# Nanobody variants against a GIY-YIG domain-containing protein

A tryptophan on a helix near the C terminus is the most distinctive residue at this site on the target, a GIY-YIG domain-containing protein. The surrounding helices and strands add leucines, tyrosines, glutamates and an arginine.

Target sequence: MNYTYILRCRDGSLYTGWTNNLEKRLACHNEGKGAKYTRARRPVELAYYETFQTKEEAMRREWEIKRMTRAGKILLIEKQWKSGKK

Starting nanobody: EVQLLESGGGLVQPGGSLRLSCAASGFTFGYYPMSWVRQAPGKGPEWVSGIWGDGTTTYYADSVQGRFTISRDNSKNTLYLQMNSLRAEDTAVYYCARPWGLGGGLLKEGEFRESRGQGTLVTVSS

Predicted complex (target, then binder):
């Protein structure tokens, strides 16, 4: 399974990525081995994710989310938290 | 392995209060947002409340807004739900949840995956 995710960093900034293993990737970020952006802003926490059958789909969605404004990303996160009924 | 153990449920009259606890182990608790989910008899899971890993931002379902308060103590690996002004419709088994530990899809699809304990029963009845 492949994932597109958003992390919330210590300073409140949002980082978007993709992975095939969310738990391993989150640990990697918090160990300072994930990305330069998140290493400087640890600890980070999982704020959002979507699942995909292929890595190409997850990578395309990562690209789409990275182009969103912060307000757009916040709306996406809040919708996921409140709309678990579907 | 991830373990979440709910406690604090019981029988309470309408208008009463209860405080639920969830003891977490097997993961770095402060790195993960947490939520409470409830399931009333004969109904599907309903998301109740969520809290970010650092405890600074909280979210509530409309049905509990203003009555319930989610909190966490990361030094004790414990999640809490303070429930005030309880109503009969709050009767349910309450589960704490780590978003992806319970399948991640719980918040997105209404799915409820099993890295939860047995839950804690709250019964609100006169």
């Amino acid at each position: 399974m492949n994932y597109t995710y958003i992390l919330r960093c210590r300073d409140g900034s949002l980082y978007t990525g993709w992975t095939n293993n969310l738990e391993k990737r989150l640990a990697c970020h918090n160990e300072g081995k994930g990305a330069k952006y998140t290493r400087a802003r640890r600890p980070v926490e999982l704020a959002y994710y979507e699942t995909f059958q292929t890595k190409e789909e997850a990578m395309r969605r990562e690209w789409e989310i990275k182009r969103m404004t912060r307000a757009g990303k916040i709306l996406l996160i809040e919708k996921q938290w409140k709309s678990g009924k579907k | 392995e991830v373990q979440l153990l709910e406690s604090g449920g019981g029988l309470v009259q309408p208008g009463g209060s209860l405080r639920l606890s969830c003891a977490a182990s097997g993961f770095t608790f402060g790195y993960y947002p947490m939520s409470w989910v409830r399931q009333a008899p004969g109904k599907g899971p309903e998301w109740v409340s969520g809290i970010w890993g650092d405890g600074t931002t909280t979210y509530y379902a409309d049905s509990v807004q203003g009555r319930f308060t989610i909190s966490r103590d990361n030094s004790k690996n414990t999640l809490y739900l303070q429930m005030n002004s309880l109503r009969a419709e709050d009767t349910a088994v309450y589960y704490c949840a780590r978003p992806w530990g319970l399948g991640g899809g719980l918040l997105k699809e209404g799915e409820f995956r099993e890295s939860r304990g047995q839950g804690t029963l709250v019964t609100v009845s006169s």

All structures and binding outcomes here were computed, and none was measured. Each mutant was compared with the parent, meaning the best design up to that point. Numbering is sequential along each chain, not an antibody scheme, and residues belong to the nanobody unless marked as the target's.

## 1. K108D

For K108D, the predicted outcome was a loss of affinity. K108, in CDR3, had no lasting contact with the target, yet the mutant could not be placed reliably. Added negative charge may suit this glutamate-bearing surface poorly, but the contacts offered no explanation.

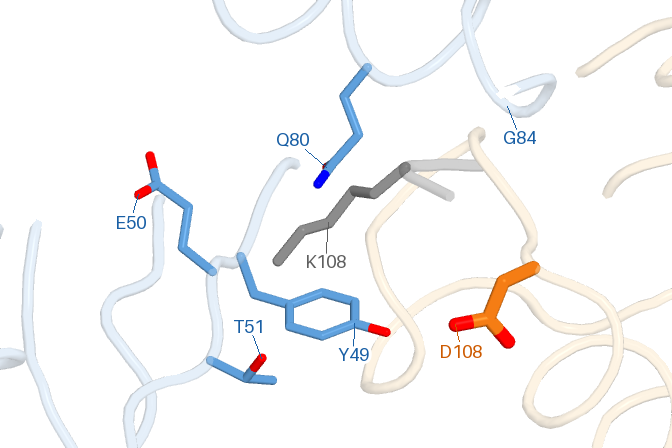
K108D overlaid on the parent's pose, with the old side chain gray, the new one orange, and target residues including Y49, E50 and Q80 blue. The close-ups each come from a single predicted structure, whose polar contacts are dashed; the description keeps to bonds found in a majority of the models.

## 2. T56E and K108W

When T56E and K108W were introduced, the modelled complex was about as tight as before. In CDR2, E56 lost threonine's hydrogen bond to target R8, while W108 gained a backbone hydrogen bond with target G84. The pose shifted, trading other contacts too. Gains and losses may have cancelled, and neither mutation was kept.

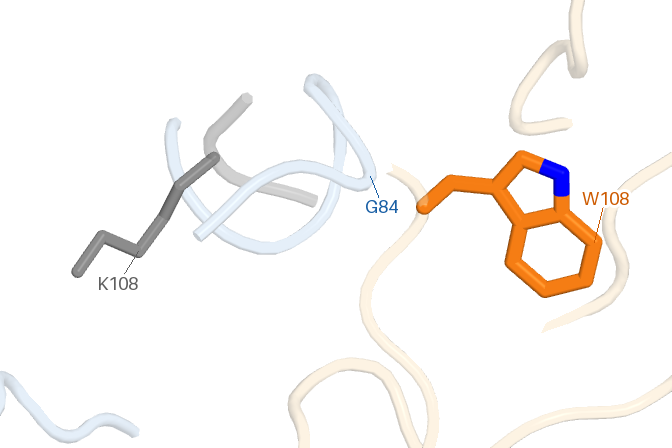
K108W beside target G84, with the parent overlaid on the new pose.

## 3. P33A and G110E

P33A with G110E was predicted to make the nanobody bind worse. P33, in CDR1, had rested against target L46 and W81, whereas G110, in CDR3, had no stable partner. No dependable pose emerged. Losing proline's hydrophobic contact is a plausible cause, though the new glutamate could also have contributed.

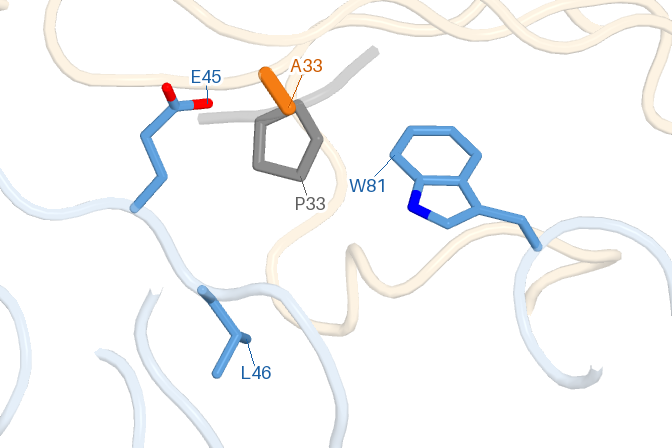
P33A with target E45, L46 and W81.

## 4. Y31A

Placed in the parent, Y31A shifted computed binding unfavorably. The CDR1 tyrosine had lain against target N30 and P43, while alanine only grazed target N30, V44 and E45. Framework W47 also lost contact with target K82. A methyl group was probably too small to cover the surface that the ring had occupied.

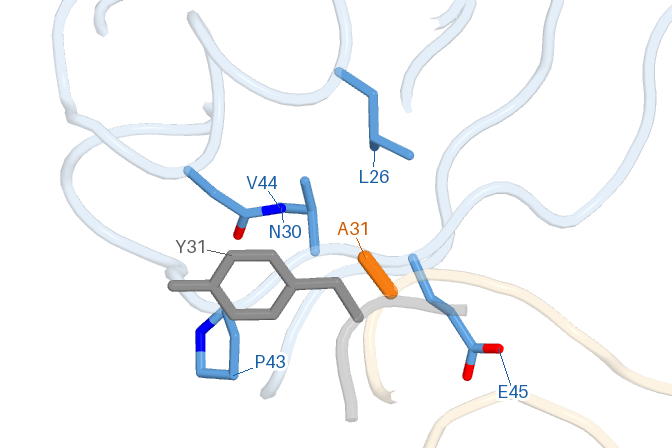
Y31A among target L26, N30, P43, V44 and E45.

## 5. W52R

For W52R, the prediction was a gain of affinity. The CDR2 tryptophan had contacted target R8, E45, A47 and I77. Arginine stayed against target R8, despite their like charges, and formed a salt bridge with target E45.

The pose shifted, bringing Y31 against target L26 and into a backbone hydrogen bond with target L46, which Y32 now touched too. The new charge pair and CDR1 seating apparently outweighed the losses, including D54's salt bridge to target R8. This mutant became the parent.

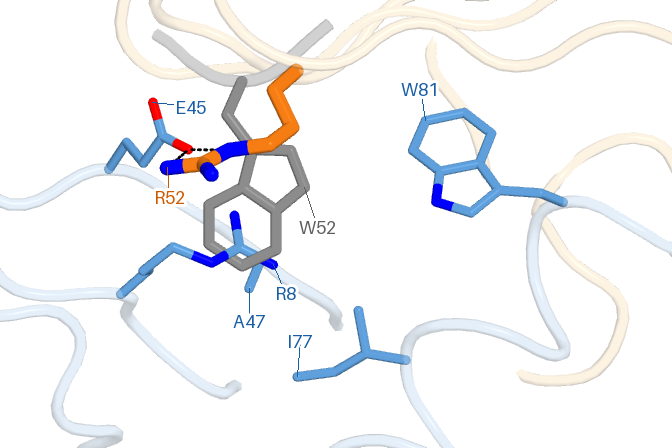
W52R with target R8, E45, A47, I77 and W81.

## 6. D54Y and G103Y

With D54Y and G103Y introduced, the predicted strength of the complex was essentially unchanged. In CDR2, Y54 removed a negative charge beside target E45, kept the backbone hydrogen bond to it, and reached target P43 and V44. Y103, in CDR3, found no steady partner. Meanwhile Y59 lost its hold on target E78, possibly offsetting the gains. The parent stayed.

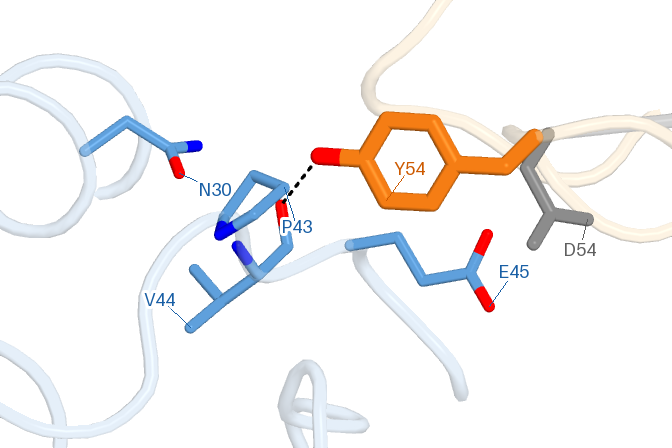
D54Y near target N30, P43, V44 and E45.

## 7. G53L and G103S

G53L with G103S made the nanobody bind far worse in the model. G53, in CDR2, had only brushed target E45, and G103 had no persistent contact. The mutant had no convincing pose. Glycine allows close approaches and unusual backbone angles, so leucine may have disrupted the loop, although its effect was not isolated.

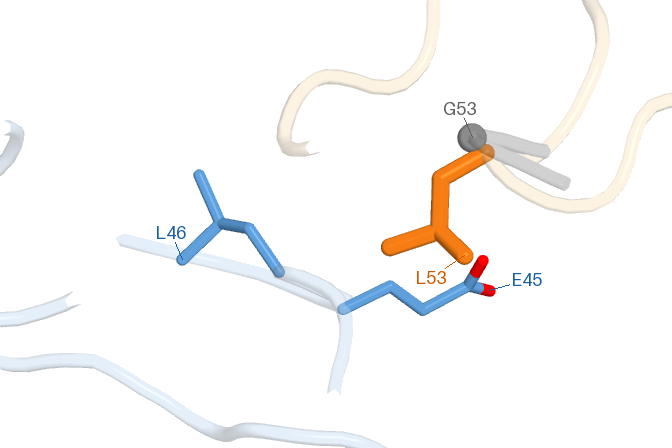
G53L overlaid on the parent's pose beside target E45 and L46.

## 8. Y31H and P33S

Y31H and P33S together shifted predicted binding sharply for the worse. Y31 had contacted target L26 and N30 and bonded to the backbone of target L46, while P33 sat against target L46 and W81. The mutant could not be positioned with confidence. Smaller, more polar side chains probably suited this largely hydrophobic patch poorly, but their separate effects remained unknown.

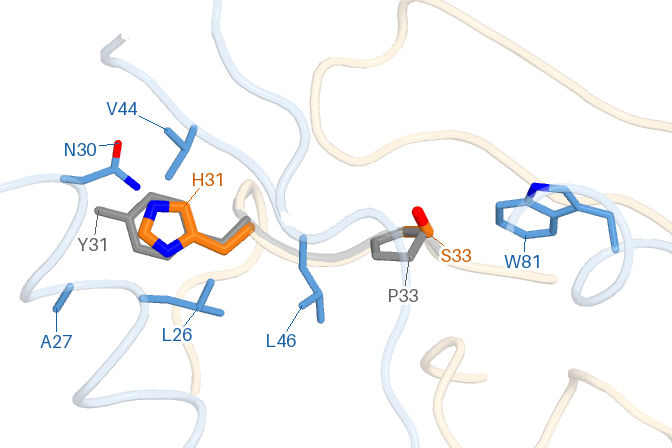
Y31H and P33S overlaid on the parent's pose, with target L26, N30, L46 and W81.

## 9. G53R

For G53R, the computed outcome was a large loss of affinity. Glycine's light touch on target E45 gave way to no reliable pose at all. This time position 53 was changed alone, and even a charge complementary to that glutamate was not tolerated. Limited room or backbone geometry was the likely reason.

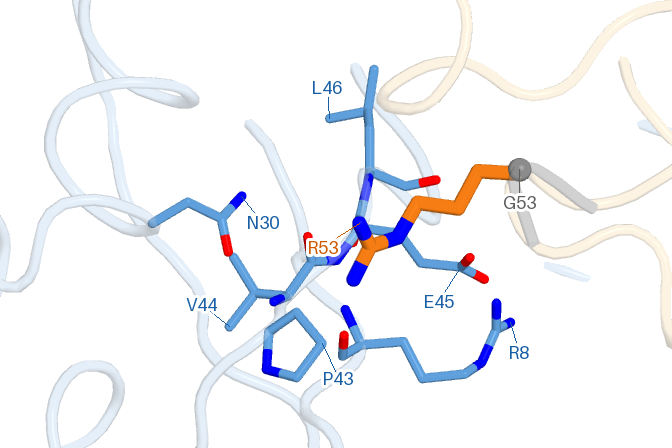
G53R overlaid on the parent's pose, with target residues including R8, E45 and L46.

## 10. S35Y and G103I

When S35Y and G103I were introduced, the modelled complex was weaker. In CDR1, Y35 pressed against target W81, which serine had scarcely reached, while I103 made no lasting contact. However, the pose moved, R52 lost its salt bridge to target E45, and Y59 left target E78. The added bulk may have gained local packing at the expense of more useful polar contacts.

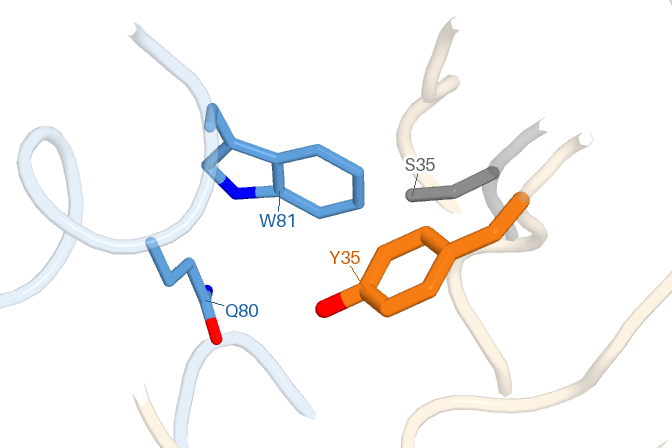
S35Y beside target Q80 and W81.

## 11. D54N and E111K

D54N with E111K was predicted to make the nanobody bind better. N54 kept the backbone hydrogen bond to target E45 without holding a like charge beside it. In CDR3, K111 just reached target T51, where glutamate had made no steady contact, and Y31 picked up target A27.

Reduced repulsion is a reasonable inference. Still, the D54Y mutant had also removed that acid without a net gain, so N54 alone cannot take the credit. Both mutations were carried forward.

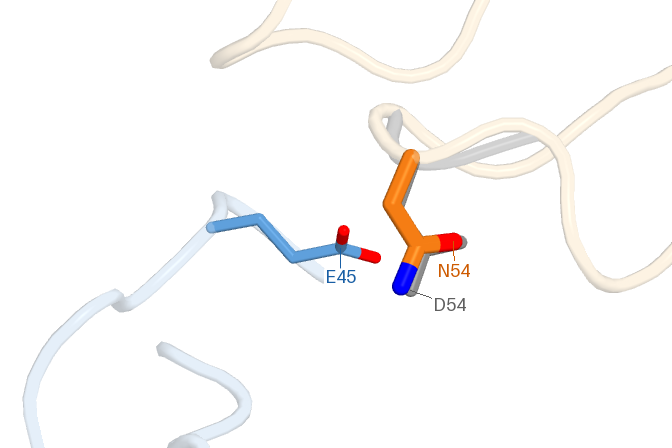
D54N next to target E45.

## 12. G53D and W100P

In the new parent, G53D and W100P shifted computed binding very unfavorably. G53 had skimmed target E45, and W100, in CDR3, lightly touched target Y49 and Q80. No trustworthy pose remained. The result fitted a need for glycine at position 53, though proline could also have distorted CDR3.

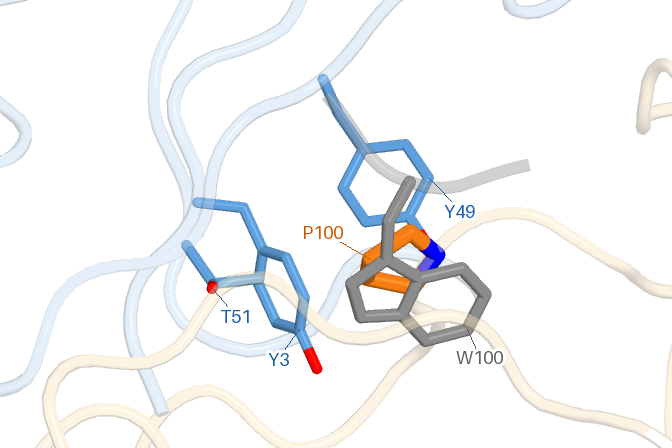
W100P overlaid on the parent's pose, with target Y3, Y49 and T51.

## 13. G101V

For G101V, the predicted outcome was no real change in affinity. This CDR3 glycine had shared a backbone hydrogen bond with target Y49, whereas valine leaned on target Y48 and E50. Exchanging the bond for side-chain packing seemed an even trade, and the mutation was not kept.

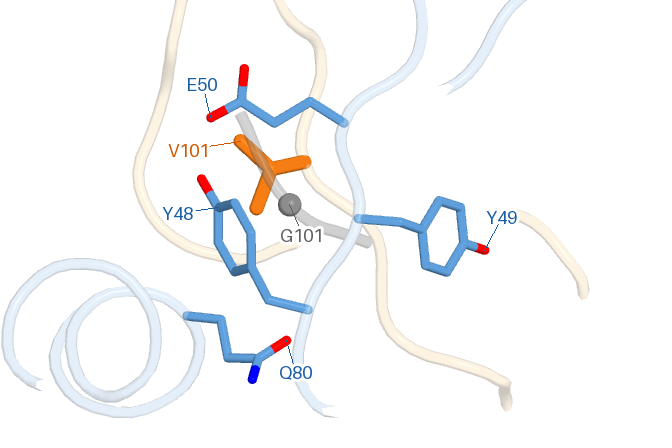
G101V with target Y48, Y49, E50 and Q80.

## 14. T58A and K111L

With T58A and K111L introduced, the complex was predicted to be about equally tight. Position 58, in CDR2, had no stable contact either way, and L111 grazed target T51 as lysine had. This suggested that a positive charge at position 111 was not essential. The parent was retained.

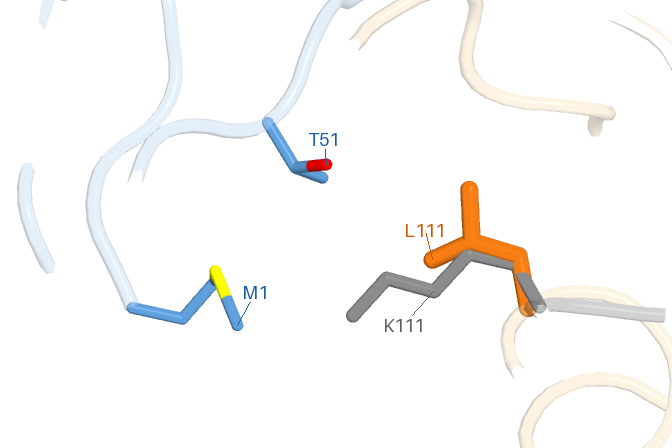
K111L near target M1 and T51.

## 15. P99G and G101P

P99G with G101P made the nanobody bind better in the model. Both CDR3 positions gave up backbone hydrogen bonds to target Y49. G99 only brushed target W81, where proline had packed, while P101 now settled against target W81 and G84.

As the pose shifted, R98 formed a salt bridge with target E23, W100 met target L46, and W47 reached target G84. T28 lost its hydrogen bonding to target E23, and Y31 left target A27. Moving the proline probably reshaped the loop for a closer fit, and the pair was carried forward.

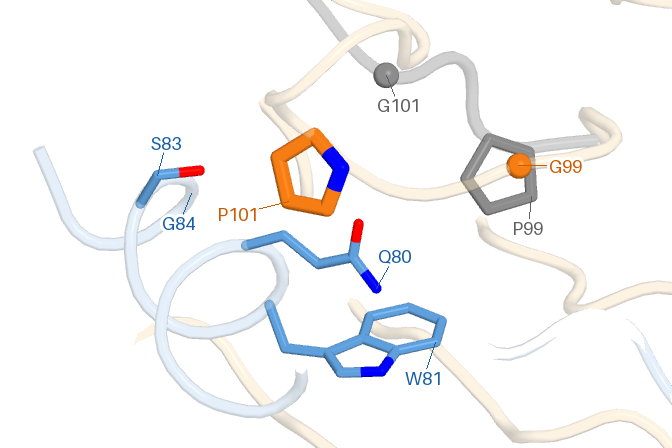
P99G and G101P with target Q80, W81, S83 and G84, the parent overlaid on the new pose.

## 16. G103Y

Placed in this parent, G103Y left predicted binding about where it was. Glycine had faint contact with target Y49 and Q80, while tyrosine lay against target K79. K111 gained a hydrogen bond to target Y49, but W47 lost target G84. The ring apparently offered no net benefit and was not kept.

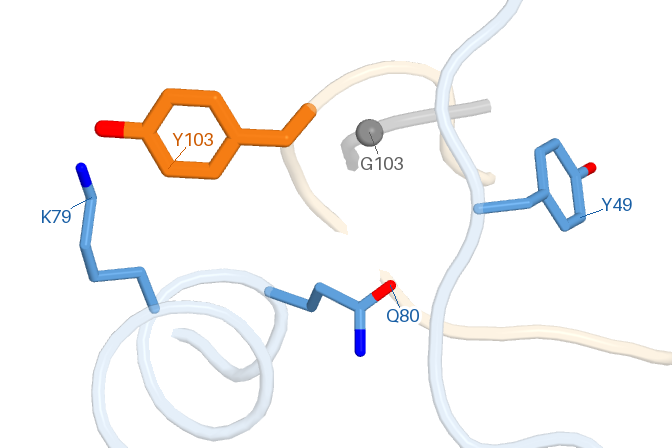
G103Y with target Y49, K79 and Q80.

## The best design and what the target wants

Mutant 15 ranked best overall, carrying W52R, D54N, P99G, G101P and E111K. Its predicted binding was far better than the starting nanobody's, and its interface was modelled with confidence.

Final nanobody: EVQLLESGGGLVQPGGSLRLSCAASGFTFGYYPMSWVRQAPGKGPEWVSGIRGNGTTTYYADSVQGRFTISRDNSKNTLYLQMNSLRAEDTAVYYCARGWPLGGGLLKEGKFRESRGQGTLVTVSS

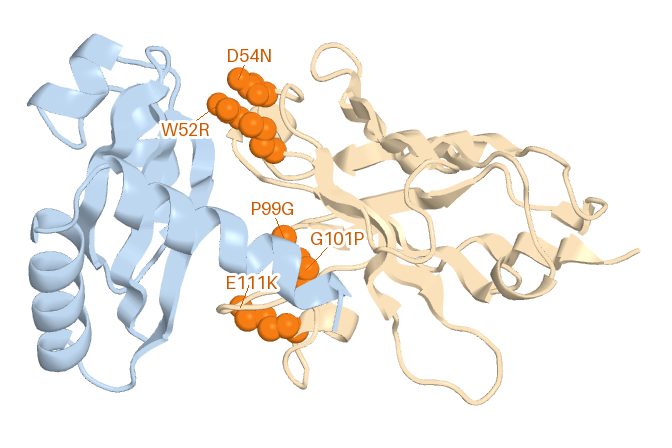
The final complex, with the target pale blue, the nanobody pale orange, and side chains that differ from the start as orange spheres.

The predictions favored surrounding target W81 with aromatic and proline rings, supplied by P33, W47, Y59, W100 and P101. They also favored large aromatics at positions 31 and 32, covering target L26, N30 and L46. At the target's glutamates, the preferred design paired R52 with target E45 and R98 with target E23, while Y59 hydrogen-bonded to target E78. Glycine at 53 and a neutral asparagine at 54 offered backbone hydrogen bonds to target E45, and CDR3 did best with glycine at 99 and proline at 101 together.

Above all, the predictions argued against replacing G53. They also disfavored shrinking Y31 and placing an acid at 108. Evidence against replacing P33 or enlarging S35 came only from paired mutations. An added contact did not by itself improve modelled binding, so each is best weighed against what the rest of the interface gives up.